Side-chain swaps in a nanobody against a PIN-domain protein

The starting design is a nanobody that lays its CDR3 loop and neighbouring framework across a largely helical patch of its target, a predicted PIN-domain nuclease from Thermoflexus hugenholtzii. All structures and binding effects here are computed, not measured.

Target: MRFLLNMNMPRSLSKHLQDKGYSCRHAGDIGLSHAEDWQIIEEARRQEEIILTHDLDYGRLLAFTRQSSPSIIIFRTRRSQPDQIFQKLIDILPQVEEYLRRGSIIVVEDQIIRIRRLPFDEPRR

Starting nanobody: QVQLQESGGGLVQAGGSLRLSCAGSGRTLSTYDVAWFRQAPGKEREFVSSIKSSNGKKVYRDSVKGRFTIARDNAANAVYLQMNSLKPEDTAVYYCAAQDEEDWTPYWGQGTQVTVSS

A model of the two together, with the target as the first chain:
């Protein structure tokens, strides 16, 4: 799996993931420190990366695109120290890997994981 | 369910202005986040601008920031996109979409064509 961290994610999380053998980039390390959210989405789709973020607006914006990628993991846990985010991610990956492969928005809370498949379709009349 | 109709597209010279309208019916738009997207021939649909229902926060794509303004008019049950200093690269079909915050499922309009000539 390949990850792209936006600016509100800790850079040390990139190192933790790289040490586990994952490809991981941080927006601040690739010249995207001032990029709009949609630019991050477009970059991740082009590079086939999963976005890691704390920002629910990535999910809402992606829903508008009618695209099946990129997958996004949104962390909404009460504690957000880098080691805690890393451990939570590693713990959930076996459960969500297939959803991430097919295209999903995953919201991670302290005790629940909310999964929404992509793309979002218009409701039928 | 909310139904959306775009209007205000047309042919305009570079440097000109247009005002797009997204009119809601069936439900009030006041409780929906509203966004504009555009799609040029052979390209993927791209985000242009949005306005949140909860706090009125406005977001713009970099390439339109300072030229486009999104505004909500609850009395008219509409959202507008004022487009100034238009460039040929703004040529696209423009769509509005409305999204309930809890559901995230978008409702889309039919689109309105904007063509900017040199």
């Amino acid at each position: 799996m390949r990850f792209l961290l936006n600016m509100n994610m800790p850079r040390s999380l990139s190192k933790h993931l790289q040490d586990k053998g994952y490809s991981c980039r941080h927006a601040g390390d690739i010249g995207l420190s001032h990029a709009e959210d949609w630019q991050i989405i477009e970059e991740a789709r082009r590079q086939e990366e999963i976005i890691l973020t704390h920002d629910l607006d990535y999910g809402r914006l992606l829903a508008f695109t009618r695209q099946s990628s990129p997958s996004i993991i949104i962390f909404r846990t009460r504690r957000s120290q880098p080691d805690q985010i890393f451990q939570k991610l590693i713990d959930i990956l076996p459960q969500v890997e297939e959803y991430l492969r097919r295209g999903s928005i995953i919201v991670v809370e302290d005790q629940i994981i909310r999964i929404r498949r992509l793309p979002f379709d218009e409701p039928r009349r | 369910q909310v139904q959306l109709q775009e209007s205000g597209g047309g042919l305009v010279q570079a440097g000109g202005s247009l005002r797009l309208s997204c009119a809601g019916s069936g439900r009030t738009l006041s409780t929906y986040d509203v966004a504009w997207f555009r799609q040029a021939p052979g390209k993927e649909r791209e985000f242009v601008s949005s306005i949140k229902s909860s706090n009125g926060k406005k977001v713009y794509r970099d390439s339109v920031k300072g030229r486009f303004t999104i505004a909500r008019d609850n009395a008219a049950n509409a959202v507008y996109l004022q487009m100034n200093s238009l460039k040929p690269e703004d040529t696209a079909v423009y769509y509005c979409a409305a999204q309930d915050e809890e559901d995230w499922t978008p409702y889309w309009g039919q689109g309105t064509q904007v063509t900017v000539s040199s």

Numbering runs sequentially along each chain, and residues belong to the nanobody unless marked as the target's. Ala35, Ala97, Gln99 and Pro106 gather around target Phe64, while Trp104 rests against target Leu56, Gly59, Arg60 and Phe120. In the framework, Phe47 meets target Trp38, and Arg61 pairs with target Glu42. Each mutant is built on and compared with the reference, the best design so far.

What does p.Thr105Pro + p.Tyr107Val do in CDR3?

Prediction: The modelled interface deteriorates. Both original residues lean on target Pro123, and the mutant has no reliable pose. Proline may constrain the loop while valine offers less surface, but these effects cannot be separated.

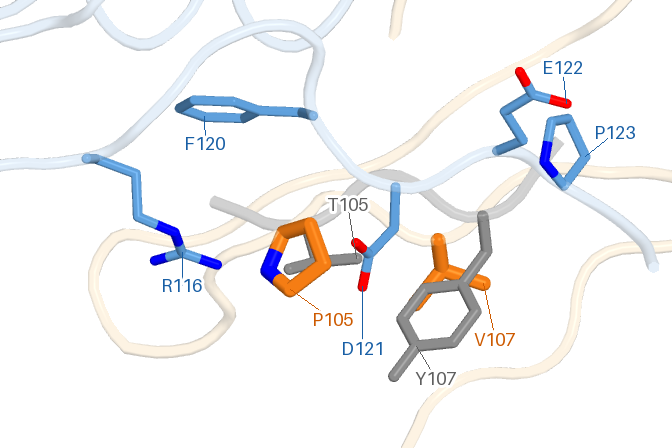
The swaps p.Thr105Pro + p.Tyr107Val near target Phe120 and Pro123, with old side chains gray, new ones orange and target residues blue. Dashes in these pictures mark polar contacts in a single prediction; the text counts only contacts that most of the models share.

How does the aromatic CDR3 pair p.Gln99Phe + p.Glu102Tyr fare?

Prediction: Computed binding goes down. Gln99 lies against target Arg60 and Phe64, whereas Glu102 has no consistent partner. A ring at 99 might crowd that spot, though the mutant's placement is uncertain.

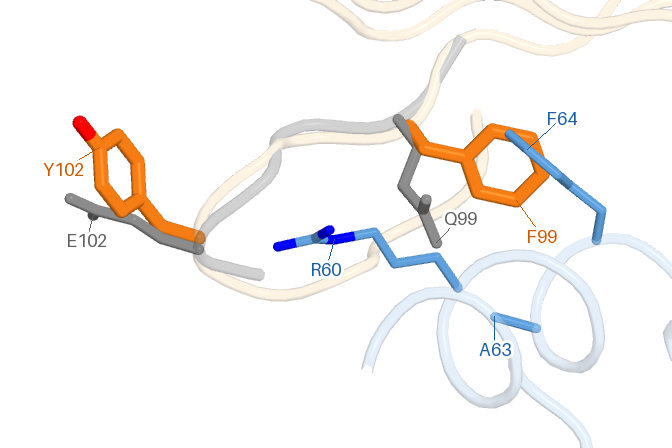
The swaps p.Gln99Phe + p.Glu102Tyr, overlaid on the reference pose near target Arg60 and Phe64.

What follows from p.Asp33Glu + p.Pro106Ala, in CDR1 and CDR3?

Prediction: The modelled interface improves greatly, and this mutant becomes the reference. Asp33 only grazes target Arg60 and Phe64; glutamate, one carbon longer, forms a salt bridge with the first and packs against the second. Ala106 gives up proline's contacts with target Ala63 and Phe120, but stays on target Phe64 and adds a backbone hydrogen bond to target Arg66, perhaps because the backbone is freer.

Elsewhere, Arg45, Phe47 and Gln99 gain hydrogen bonds to target Thr65, Glu42 and Arg60, respectively, while Lys52 loses its salt bridge to target Asp57. Either swap, or both, could drive the gain.

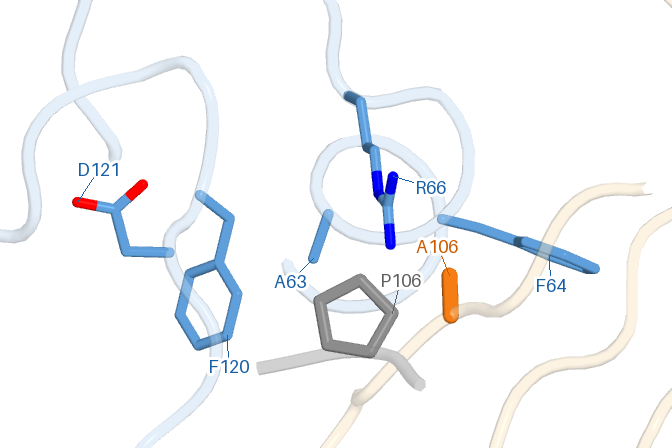
The swap p.Pro106Ala beside target Ala63, Phe64 and Arg66.

What happens with p.Ala97Asp + p.Gln99Leu in CDR3?

Prediction: Computed binding goes down sharply, and no dependable pose emerges. Aspartate would put a charge against the ring of target Phe64, and leucine's side chain cannot replace the hydrogen bonds from Gln99 to target Arg60. Both are plausible costs.

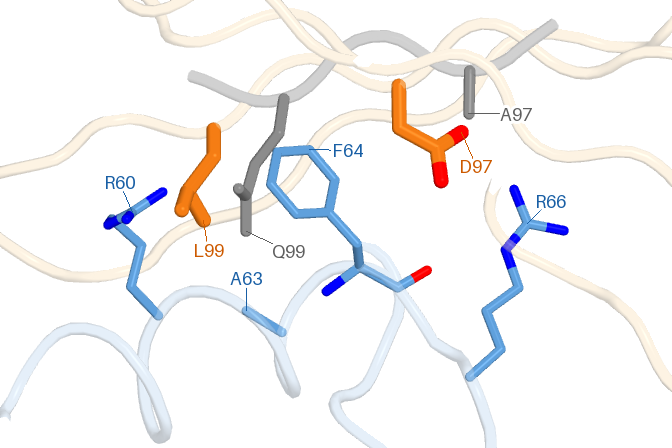
The swaps p.Ala97Asp + p.Gln99Leu near target Arg60 and Phe64.

How about p.Glu33Asn + p.Glu101Ala?

Prediction: The modelled interface deteriorates severely. Both glutamates contact target Arg60 in the reference, Glu33 through a salt bridge. The mutant cannot be placed with confidence, possibly because two negative charges vanish from beside that arginine.

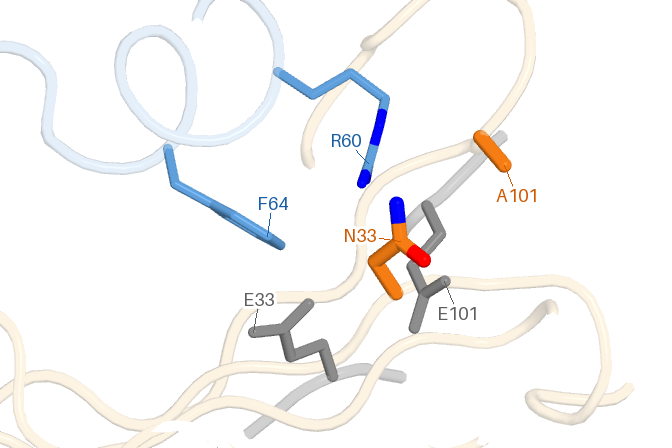
The swaps p.Glu33Asn + p.Glu101Ala near target Arg60 and Phe64.

What comes of p.Val59Trp + p.Tyr107Gln, in CDR2 and CDR3?

Prediction: Computed binding goes down a long way. Val59 rests on target Glu36, whereas tryptophan lies on target Trp38, and Gln107 gains a hydrogen bond to target Glu122. However, Phe47 loses its backbone bond to target Glu42, and Trp108 leaves target Thr65. The new contacts may come at the price of a shifted framework.

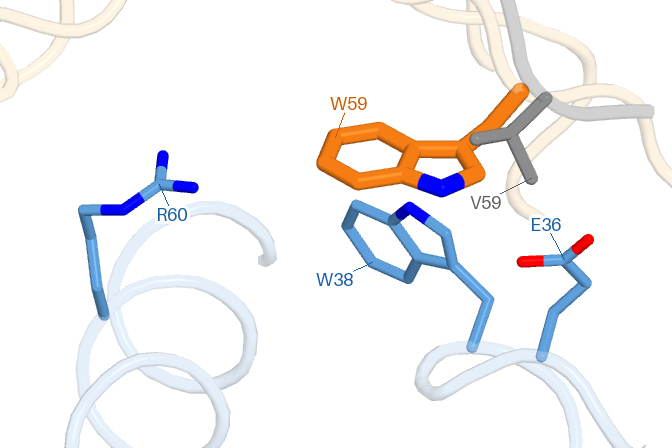
The swap p.Val59Trp beside target Glu36 and Trp38.

And p.Lys57Gln + p.Val59Tyr, both in CDR2?

Prediction: The modelled interface deteriorates greatly. Position 57 skims target Glu36 either way, and Tyr59 touches target Glu36 and Trp38. Yet Arg45, Phe47 and Ala106 all lose hydrogen bonds to the target. Both mutants with a ring at 59 suggest that bulk there disturbs the fit, although neither isolates it.

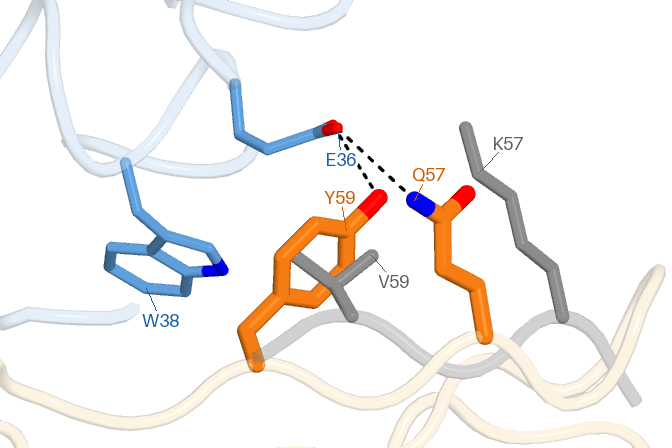
The swaps p.Lys57Gln + p.Val59Tyr near target Glu36 and Trp38.

What is the effect of p.Ser53Arg + p.Ala106Ser?

Prediction: Computed binding goes up, and both swaps enter the reference. Ser106 keeps alanine's contact with target Phe64 and its backbone bond to target Arg66, while the hydroxyl adds another hydrogen bond to that arginine. This is the likelier explanation, since position 53 in CDR2 has no lasting target contact before or after, but an indirect contribution remains possible.

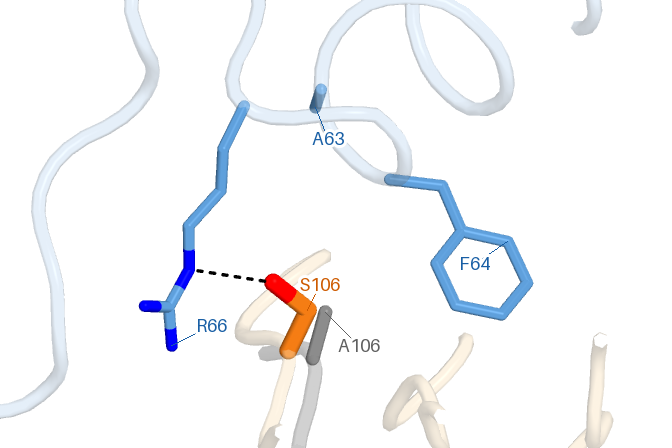
The swap p.Ala106Ser beside target Phe64 and Arg66.

Where does p.Ala35Trp + p.Asp103Glu lead?

Prediction: The modelled interface deteriorates sharply, leaving no trustworthy pose. Ala35 in CDR1 sits directly against target Phe64, where tryptophan probably lacks room. Asp103 only brushes target Phe120, making that swap the less obvious cause.

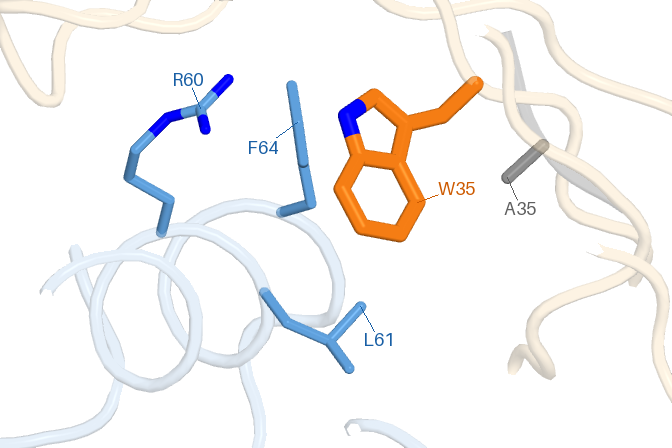
The swap p.Ala35Trp near target Arg60, Leu61 and Phe64.

How does p.Glu33Leu + p.Tyr107Trp compare?

Prediction: Computed binding goes down steeply. Leucine cannot reproduce the salt bridge from Glu33 to target Arg60, while Tyr107 has only a glancing contact with target Arg66 to lose. The missing charge is a reasonable suspect, though no firm pose supports that reading.

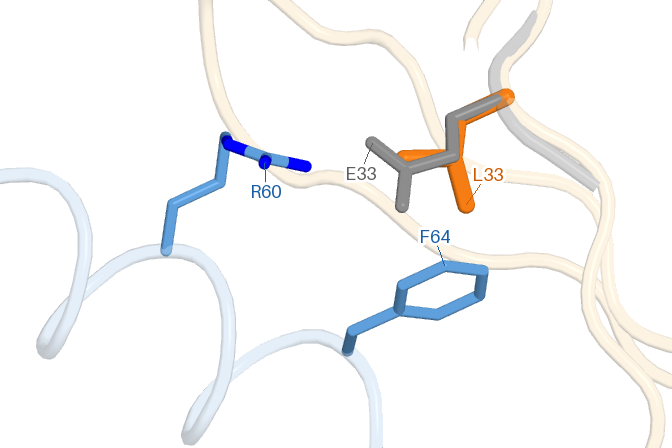
The swap p.Glu33Leu, overlaid on the reference pose beside target Arg60 and Phe64.

What about p.Glu33Asp + p.Thr105Ala?

Prediction: The modelled interface deteriorates. Asp33 keeps the salt bridge to target Arg60 but loses the packing against target Phe64, and Ala105 drops threonine's faint contacts with target Phe120 and Pro123. Length as well as charge may therefore matter at 33.

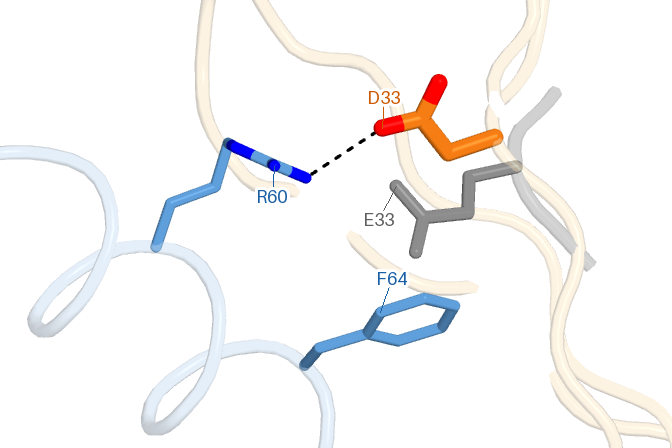
The swap p.Glu33Asp beside target Arg60 and Phe64.

What does p.Ala97Val + p.Ser106Pro change?

Prediction: Computed binding goes down by a wide margin. Val97 still meets target Phe64, but Pro106 loses that contact and the hydrogen bonds to target Arg66. Proline has neither a backbone NH nor a hydroxyl, which may explain the loss. Arg45 also loses its bond to target Thr65 and sits near the like-charged target Arg66.

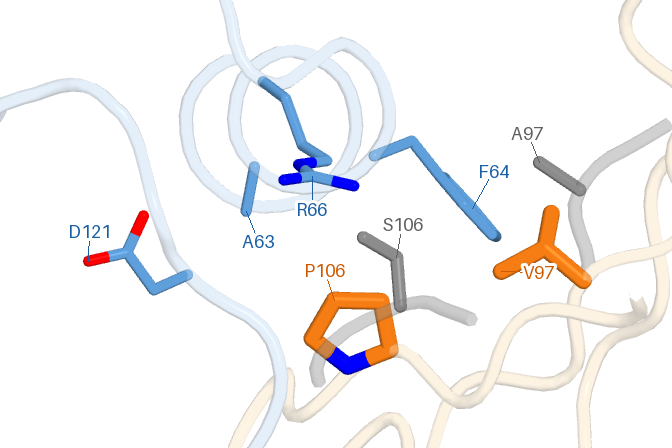
The swaps p.Ala97Val + p.Ser106Pro near target Phe64 and Arg66.

How does the design respond to p.Val34Ile + p.Tyr107Asp?

Prediction: Computed binding is essentially unchanged, so the reference stays. Ile34 in CDR1 just reaches target Phe64. Asp107, like tyrosine, hardly engages target Arg66, forming no salt bridge despite its opposite charge.

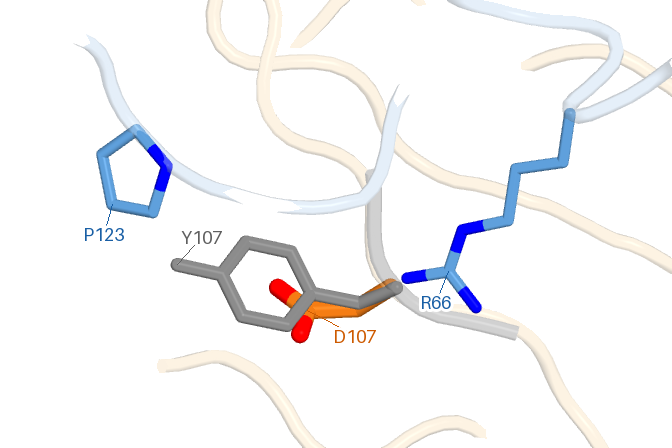
The swap p.Tyr107Asp near target Arg66 and Pro123.

What results from p.Thr105Leu + p.Ser106Gly?

Prediction: The modelled interface deteriorates heavily, and the pose is unresolved. Thr105 is peripheral, but glycine removes the hydroxyl that bonds to target Arg66 and may leave CDR3 too flexible.

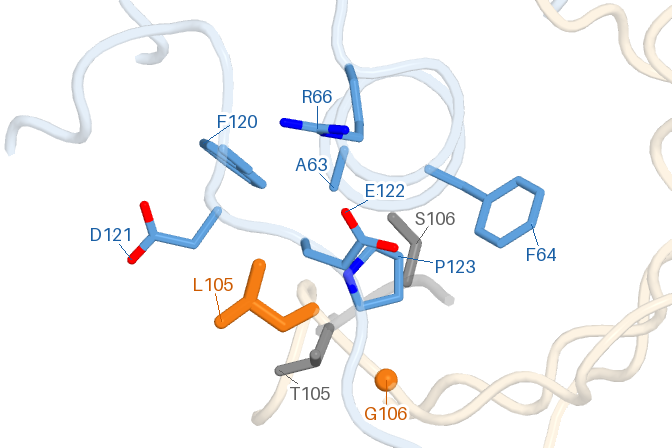
The swaps p.Thr105Leu + p.Ser106Gly near target Phe64, Arg66 and Pro123.

What if the pair is p.Glu33Asp + p.Ser106Pro?

Prediction: Computed binding goes down drastically, with no convincing pose. Both positions return to their starting residues, presumably giving up glutamate's reach to target Phe64 and serine's bonds to target Arg66.

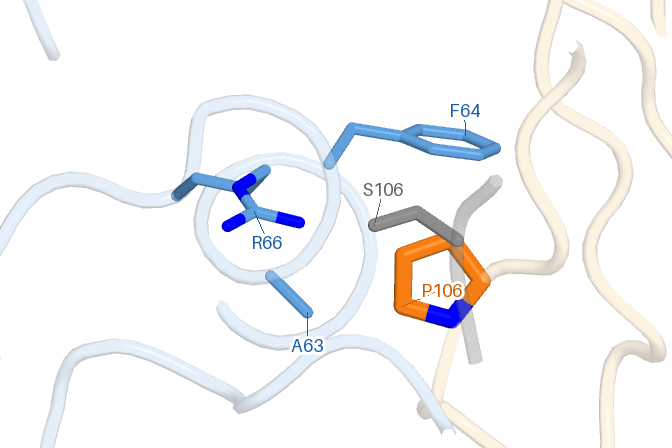
The swap p.Ser106Pro beside target Ala63, Phe64 and Arg66.

How does p.Gln99Leu + p.Asp103Ser turn out?

Prediction: The modelled interface deteriorates greatly. Leu99 still lies against target Arg60 and Phe64 but lacks glutamine's hydrogen bonds to that arginine's side chain and backbone. Position 103 stays marginal, and Arg45 loses its bond to target Thr65. Packing alone seems insufficient at 99.

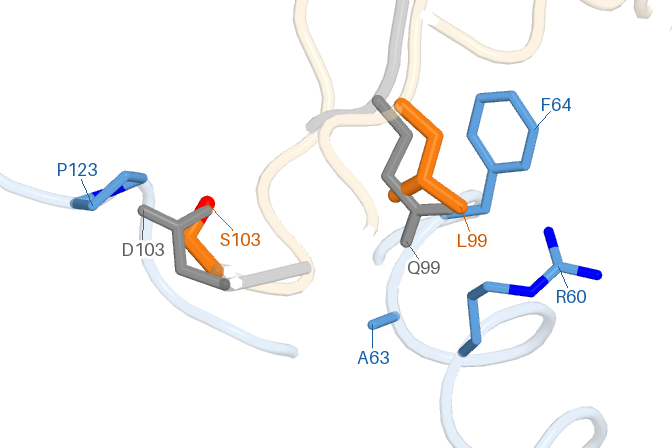
The swaps p.Gln99Leu + p.Asp103Ser near target Arg60, Phe64 and Pro123.

The best design overall carries p.Asp33Glu + p.Ser53Arg + p.Pro106Ser, and its modelled interface is far better than the starting one.

Final nanobody: QVQLQESGGGLVQAGGSLRLSCAGSGRTLSTYEVAWFRQAPGKEREFVSSIKRSNGKKVYRDSVKGRFTIARDNAANAVYLQMNSLKPEDTAVYYCAAQDEEDWTSYWGQGTQVTVSS

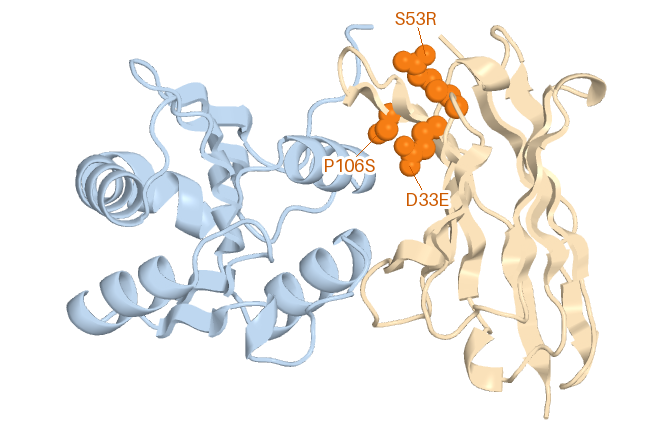
The final complex, with the target pale blue, the nanobody pale orange and the changed side chains as orange spheres.

What does this target want from a binder?

The predictions favor close packing around target Phe64, with polar partners for the arginines on either side. That means glutamate at 33 and glutamine at 99 for target Arg60, serine at 106 for target Arg66, and small nonpolar residues at 35 and 97. Trp104 and the framework's Phe37, Phe47 and Trp108 supply aromatic packing, while Arg45 and Arg61 add polar contacts, although no swap tests these positions.

The predictions disfavor losing the charge at 33 or the hydrogen bonding at 99, placing large rings at 35 or 59, adding charge at 97, and using proline or glycine at 106. Because the swaps come in pairs, each single-position preference remains an inference.